The starting design is a 73-residue minibinder of three helices, and it finds no reliable resting place on its target, the protein activator of alkane oxidation PraB from Rhodanobacteraceae. Every structure and outcome here is computed, and none has been confirmed by experiment.

Target sequence: MNAIKSLLLGSLVMAGTLGAPAAFATQWSVGGSTTGTSIIGPGPTSVSFLGIAYPCTSTFTVESVSGVAKVTAASFTGSSVCNAIHANNLPWAISAPTAVSGSTPTWTATVSGVSVVAAGIFTCSGTATIKVVGDDSVPTSTHVNLSGSLGVCTVNSGDLTTSPIVKGI

Starting binder sequence: SKELEKKYKEMQKFKKKFVKILDKVDANKGKGTKEEKEADEEREKERKKFFKQFPNFEEEALRYKAEQKALNQ

Predicted structure:
């Protein structure tokens, strides 16, 4: 049984030797380790609900354990609307990274179970998309771009710097 | 639909009024004053009024959003 499985796996690896192992990022690395914590932001975000966009300054904590990442904290400032936003249903699961081909190291993922409540009234919930992008001018740096249709809300961000670096491996 | 669009605009008007209430709540937060209590009570009163007026708010807002997307295709 194990010998047959090993042969099949060996054949798949041989078939993909042209770059397949390097092309399949399946784990997150934070600060050079599959276990660690990164702070994302503070940085510009926009939360839109009922047709009106509210610029906020947002900060997120991402924890990885053995390459599996989640958002464990979120805070929002920048106006009375932003100050009244509270994250619920933490932690939010981050999917495994998907590498995007191109000259700049880039990974995409989804963040599921997202829930934020504005002023105890308006719940934005659902799945958001993130893009993690390497910085060619500072090769030890990455940023995150967030977007999503979260129920009645739409969220977007500018470049949210990671501290430390976050990447797929 | 014109009926859904009118209702969505009414929700937006409520939201603008509510932001002013949030400004008052934020200005008085953590002071333990009468003004803090009054702001919190006003926020809660307006929240309850919103859900009485729009008991299906999320469904209707989502439906309006979907209709606008379809019209722009």
């Amino acid at each position: 049984m194990n010998a047959i499985k090993s042969l099949l796996l060996g054949s798949l690896v041989m078939a993909g030797t042209l770059g397949a192992p390097a092309a399949f990022a399946t784990q997150w690395s934070v600060g050079g380790s599959t276990t660690g914590t990164s702070i994302i932001g503070p940085g510009p975000t926009s939360v839109s609900f009922l047709g009106i966009a509210y610029p906020c300054t947002s900060t997120f904590t991402v924890e990885s354990v053995s390459g599996v990442a989640k958002v464990t904290a979120a805070s929002f400032t920048g106006s009375s609307v932003c100050n009244a936003i509270h994250a619920n249903n933490l932690p939010w699961a981050i999917s495994a990274p998907t590498a995007v081909s191109g000259s700049t190291p880039t990974w995409t993922a989804t963040v599921s179970g997202v829930s934020v409540v504005a002023a105890g009234i308006f719940t934005c919930s659902g799945t958001a998309t993130i893009k993690v992008v390497g910085d060619d001018s500072v090769p030890t740096s990455t940023h995150v771009n967030l977007s999503g249709s979260l129920g009645v809300c739409t969220v977007n961000s500018g470049d949210l710097t990671t501290s430390p670096i976050v990447k797929g491996i | 639909s014109k009926e859904l669009e009118k209702k969505y605009k009414e929700m937006q008007k409520f939201k603008k009024k509510f932001v002013k209430i949030l400004d008052k709540v934020d200005a008085n937060k953590g002071k333990g004053t009468k003004e803090e209590k009054e702001a919190d009570e006003e926020r809660e009163k307006e929240r309850k009024k919103f859900f009485k007026q729009f008991p299906n708010f999320e469904e209707e807002a989502l439906r309006y959003k979907a209709e606008q997307k379809a019209l722009n295709q």

## Candidate 1: positions 16, 18 and 48

Against the starting design, K to R at position 16, F to Y at position 18 and K to Q at position 48 are predicted to make a far better binder. On helix 1, Y18 packs against target A119 and I121 and hydrogen-bonds to the A119 backbone. Neither R16 nor Q48, on helix 2, keeps a steady contact. Tyrosine is a plausible contributor, but this candidate cannot separate the three. All are carried forward in the running best.

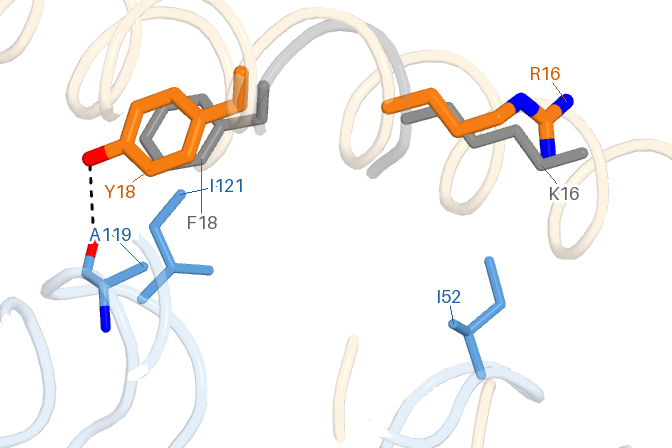
Binder F to Y at position 18 and K to R at position 16 near target I52, A119 and I121, with old side chains gray, new ones orange and target residues blue. The close-ups each come from a single predicted structure, whose polar contacts are dashed; the text counts only contacts that most of the models share.

## Candidate 2: position 14

For F to L at position 14, the predicted binding verdict is strongly unfavorable. F14, on helix 1, only grazes target I121, yet with leucine the binder has no reliable placement. So faint a contact does not explain the loss.

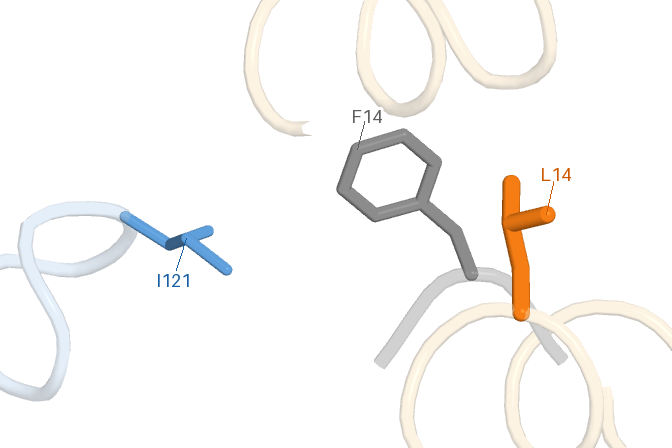
Binder F to L at position 14 near target I121.

## Candidate 3: position 23

Modelling suggests that D to F at position 23 greatly weakens the interface. D23, on helix 1, hydrogen-bonds to S80 in a target helix. Phenylalanine cannot replace that bond, which may be why no dependable pose remains.

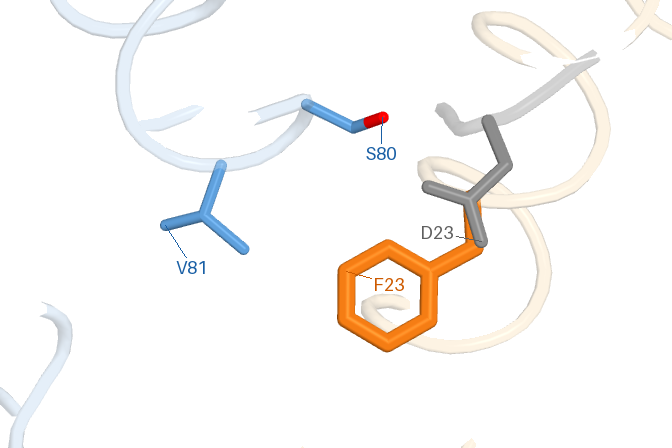
Binder D to F at position 23 near target S80 and V81.

## Candidate 4: position 62

Against the running best, L to P at position 62 is predicted to give a poorer binder. L62, on helix 3, rests on target loop residues G151 and V152, whereas proline holds no steady contact and may distort the helix. Contacts shift elsewhere too: binder K65 gains packing with target V152, but binder Q12 and K15 stop packing against target L50.

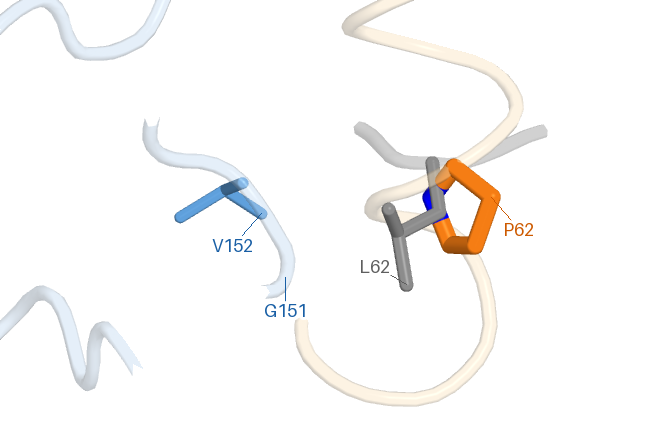
Binder L to P at position 62 near target G151 and V152.

## Candidate 5: position 18

With Y to F at position 18, the computed verdict on binding is strongly unfavorable. The ring still packs against target A119 and I121, but the bond to the A119 backbone disappears, as does that from binder R47 to the target G120 backbone. This reversal removes only a hydroxyl, suggesting that the group anchors the binder on this loop and contributes to the first candidate's gain.

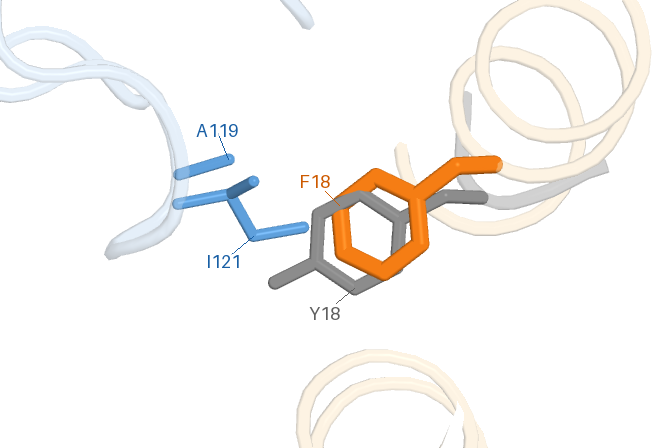
Binder Y to F at position 18 near target A119 and I121.

## Candidate 6: positions 18, 22 and 26

Together, Y to V at position 18, L to Y at position 22 and D to Y at position 26 are expected to weaken the interface severely. No reliable pose survives. Along helix 1, valine gives up the tyrosine's ring and hydroxyl, while bulky rings replace L22, which packs against target V81, A84 and A119, and D26, which hydrogen-bonds to target N83. Lost bonds and crowding could both contribute.

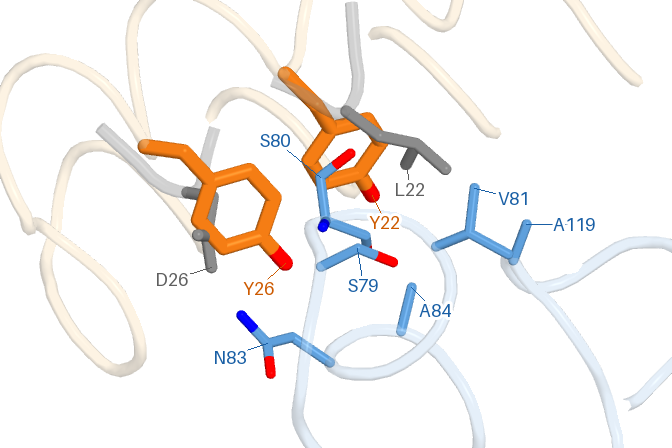
Binder L to Y at position 22 and D to Y at position 26, overlaid on the earlier pose near target S80, V81, N83 and A84.

## Candidate 7: position 22

Relative to the running best, V in place of L at position 22 is predicted to make a poorer binder. Valine touches only target S80, giving up V81, A84 and A119, and binder F50 loses target F122. Leucine's longer reach appears to suit this nonpolar patch.

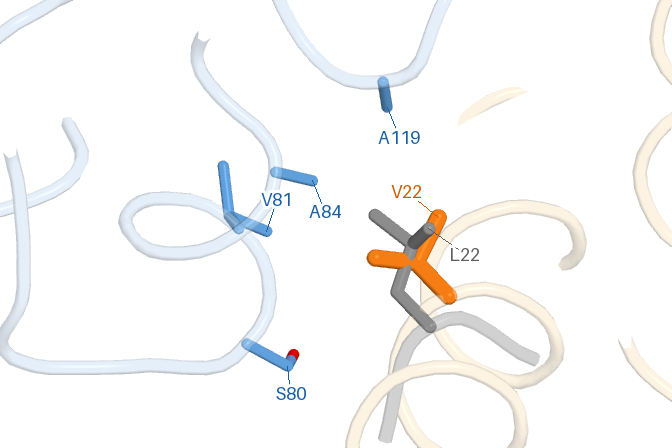
Binder L to V at position 22 near target S80, V81, A84 and A119.

## Candidate 8: position 57

For F to V at position 57, the modelled binding verdict is unfavorable. F57, on helix 3, covers target strand residues I121 and F122, while valine only brushes F122, probably being too small to bury the pair. Binder K65 gains contacts with target S149 and V152, but binder K15 loses its bond to the target L50 backbone.

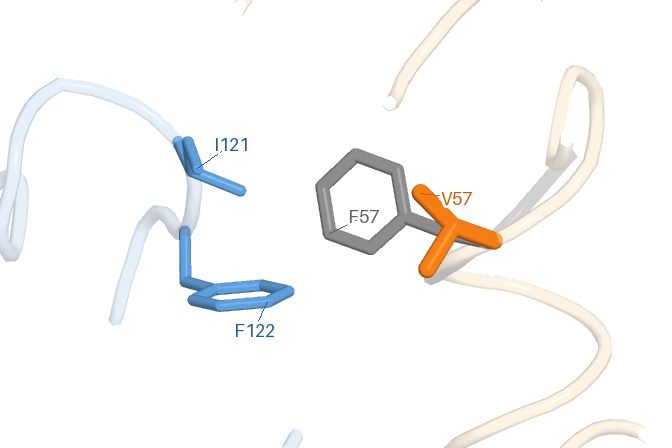
Binder F to V at position 57 near target I121 and F122.

## Candidate 9: positions 12, 50 and 57

The model indicates that Q to R at position 12, F to L at position 50 and F to V at position 57 greatly weaken the interface. The binder has no settled placement. Binder Q12, on helix 1, had bonded to the target L50 backbone, and binder F50, on helix 2, had shared target I121 and F122 with F57. Shrinking both aromatic side chains plausibly uncovers that patch, though arginine may also contribute.

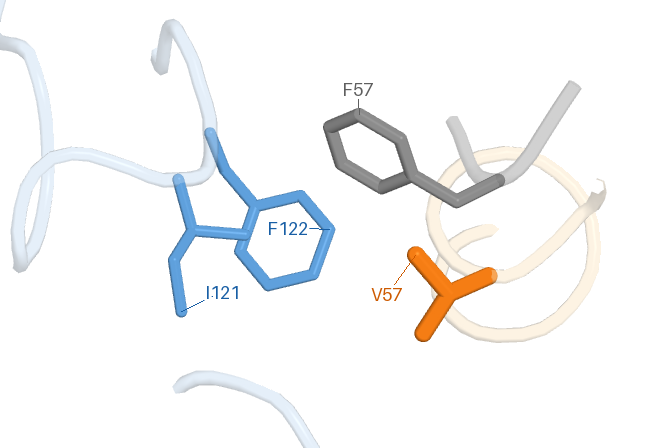
Binder F to V at position 57 beside target I121 and F122.

## Candidate 10: position 8

Against the running best, Y to P at position 8 is predicted to yield a poorer binder. Y8, early in helix 1, packs against target L50 and bonds to the G51 backbone. Proline does neither, and binder Q12 also loses L50. Despite new packing elsewhere, the hold on this target loop seems to loosen.

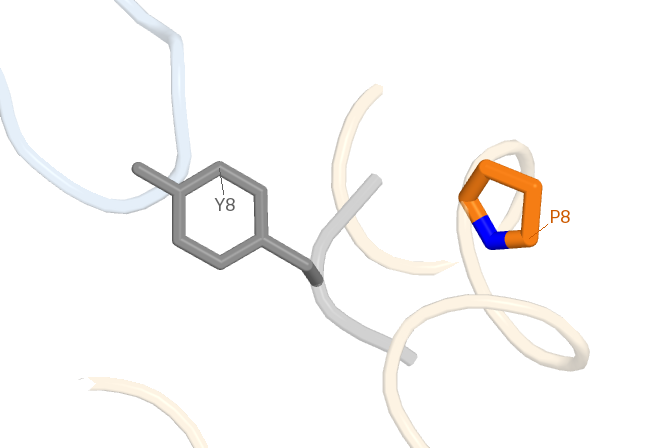
Binder Y to P at position 8, with the old binder overlaid on the new pose and no target residue close enough to draw.

## Candidate 11: positions 15, 26 and 57

For K to R at position 15, D to N at position 26 and F to I at position 57, the predicted binding verdict is strongly unfavorable. K15, on helix 1, had bonded to the backbone of target F49 and L50 and packed against them, I52 and F122. The substitutions look conservative, but they enlarge one side chain, remove a charge and remove a ring. No trustworthy pose remains to show which matters.

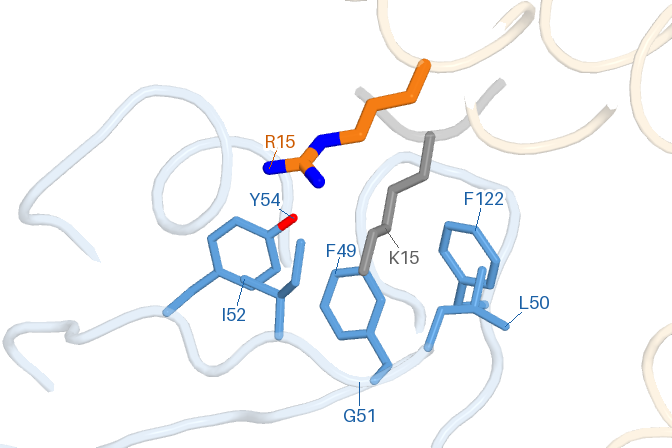
Binder K to R at position 15, overlaid on the earlier pose near target F49, L50, I52 and F122.

## Candidate 12: positions 12, 26 and 58

Modelling suggests that Q to E at position 12, D to Y at position 26 and E to Y at position 58 sharply weaken the interface. The pose becomes uncertain. Glutamate lacks Q12's ability to donate a hydrogen bond, and tyrosine displaces D26 from target S80 and N83. E58, on helix 3, had only skimmed target T123 and V152. The separate effects are unresolved.

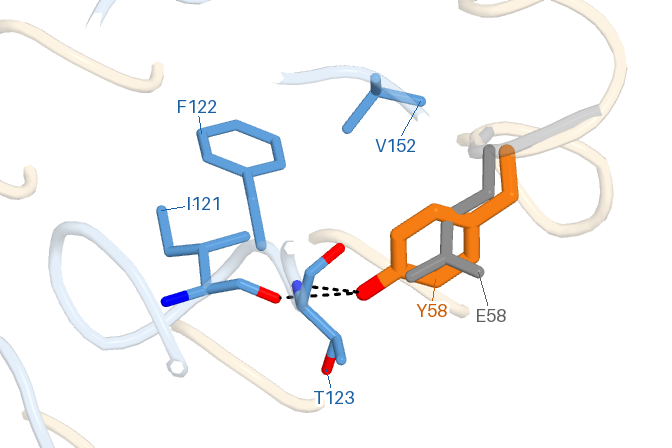
Binder E to Y at position 58 near target F122, T123 and V152.

## Candidate 13: positions 12, 19 and 23

Compared with the running best, Q to H at position 12, V to A at position 19 and D to K at position 23 are predicted to make a far poorer binder. These helix 1 positions had engaged target L50, V81 and S80, respectively. Altered hydrogen bonding, reduced packing or the reversed charge could each help explain why no reliable pose is found.

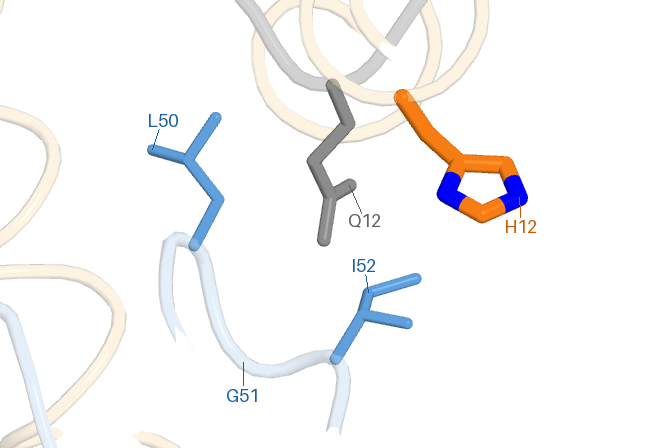
Binder Q to H at position 12 near target L50, G51 and I52.

## Candidate 14: position 65

With K to R at position 65, the computed binding verdict is favorable. K65, on helix 3, only grazes target G151, V152 and T154. Arginine packs against V152 and bonds to the backbone of both G151 and V152, probably because its broad guanidinium group offers several donors to the loop's carbonyls. This candidate becomes the running best.

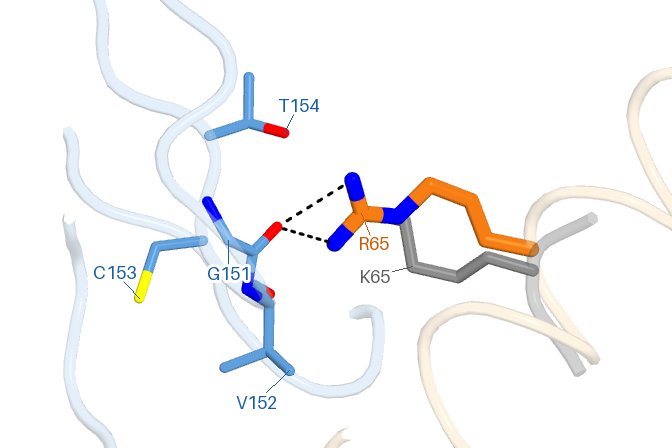
Binder K to R at position 65 near target G151, V152 and T154.

## Candidate 15: positions 15, 19 and 26

In the model, K to Y at position 15, V to S at position 19 and D to R at position 26 greatly weaken the interface. No dependable pose emerges. Tyrosine replaces K15 beside target L50 and F122, serine removes nonpolar packing against target Y54 and V81, and arginine reverses the charge facing target N83. None can be blamed individually.

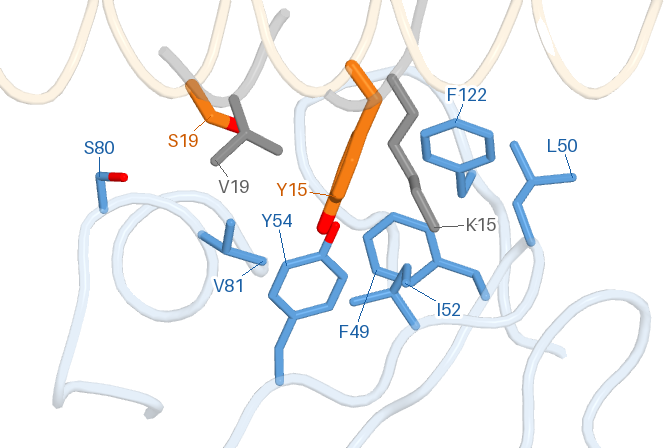
Binder K to Y at position 15 and V to S at position 19, overlaid on the earlier pose near target L50, Y54, V81 and F122.

## Candidate 16: position 47

Against the running best, R to H at position 47 is predicted to give a far poorer binder. R47, on helix 2, packs against target G120 and I121 and bonds to the G120 backbone. Histidine may be too short to do the same, and the binder's placement becomes unreliable.

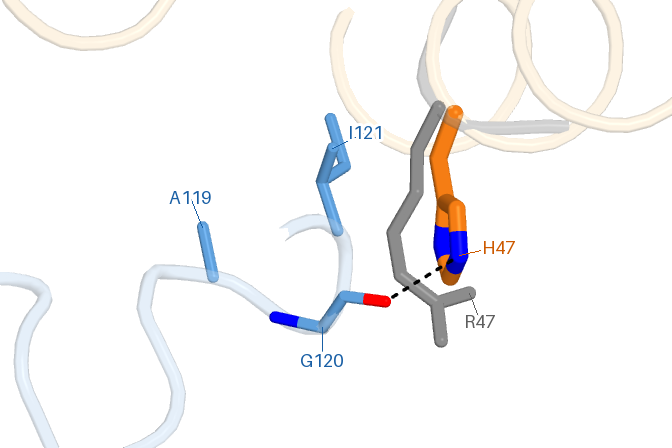
Binder R to H at position 47 near target A119, G120 and I121.

## Candidate 17: position 15

For K to F at position 15, the predicted binding verdict is strongly favorable. Lysine's bonds to the backbone of target F49 and L50 give way to a ring packed among target L50, Y54, A119 and F122. Binder Q12 and R16 gain packing with target I52, though some packing is lost elsewhere. This largely nonpolar pocket seems to suit an uncharged ring. The earlier tyrosine came with other substitutions, so its own fit is unknown. Phenylalanine is carried forward.

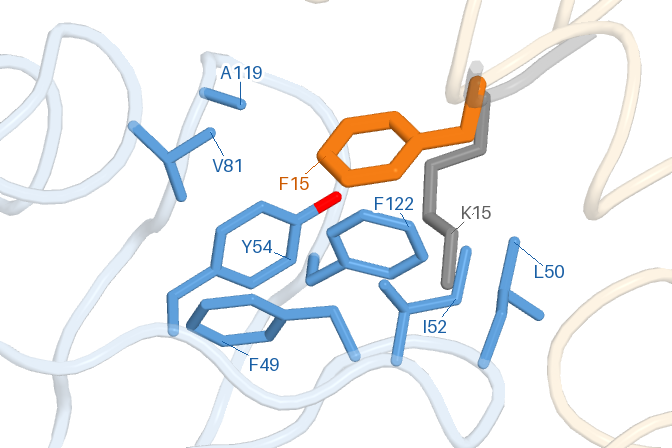
Binder K to F at position 15 near target L50, Y54, A119 and F122.

## What the predictions favor

The best design overall carries F15, R16, Y18, Q48 and R65. It has a confidently modelled interface and is predicted to bind far better than the start.

Final binder sequence: SKELEKKYKEMQKFFRKYVKILDKVDANKGKGTKEEKEADEEREKERQKFFKQFPNFEEEALRYRAEQKALNQ

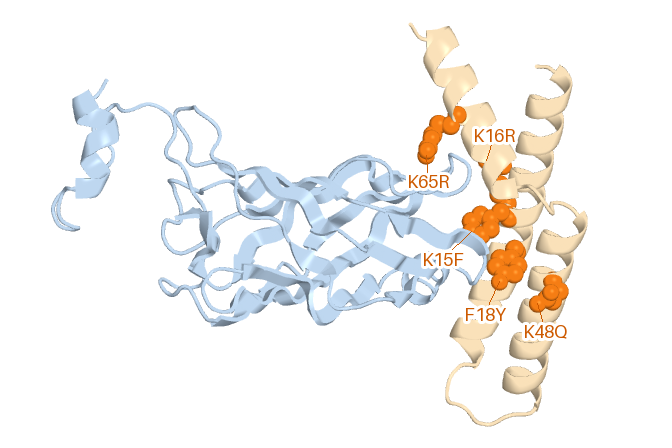
The final complex, with the target pale blue, the binder pale orange and side chains that differ from the start shown as orange spheres.

The predictions favor a nonpolar center, with binder F15 among target L50, Y54, A119 and F122, binder F50, F51 and F57 over target I121, and binder V19 and L22 against target V81. Around it, they favor hydrogen bonds to the backbone of target loops: from binder Y8 and Q12 to L50, Y18 to A119, R47 to G120, and R65 to G151. Binder D23 and D26 supply short polar partners for target S80 and N83.

They disfavor removing the binder's Y18 hydroxyl, shortening its side chains at positions 14, 22, 47 or 57, placing phenylalanine at 23, and putting proline into its helices at 8 or 62. Preferences at positions 12, 19, 26 and 50 are less certain, because these change only alongside other substitutions.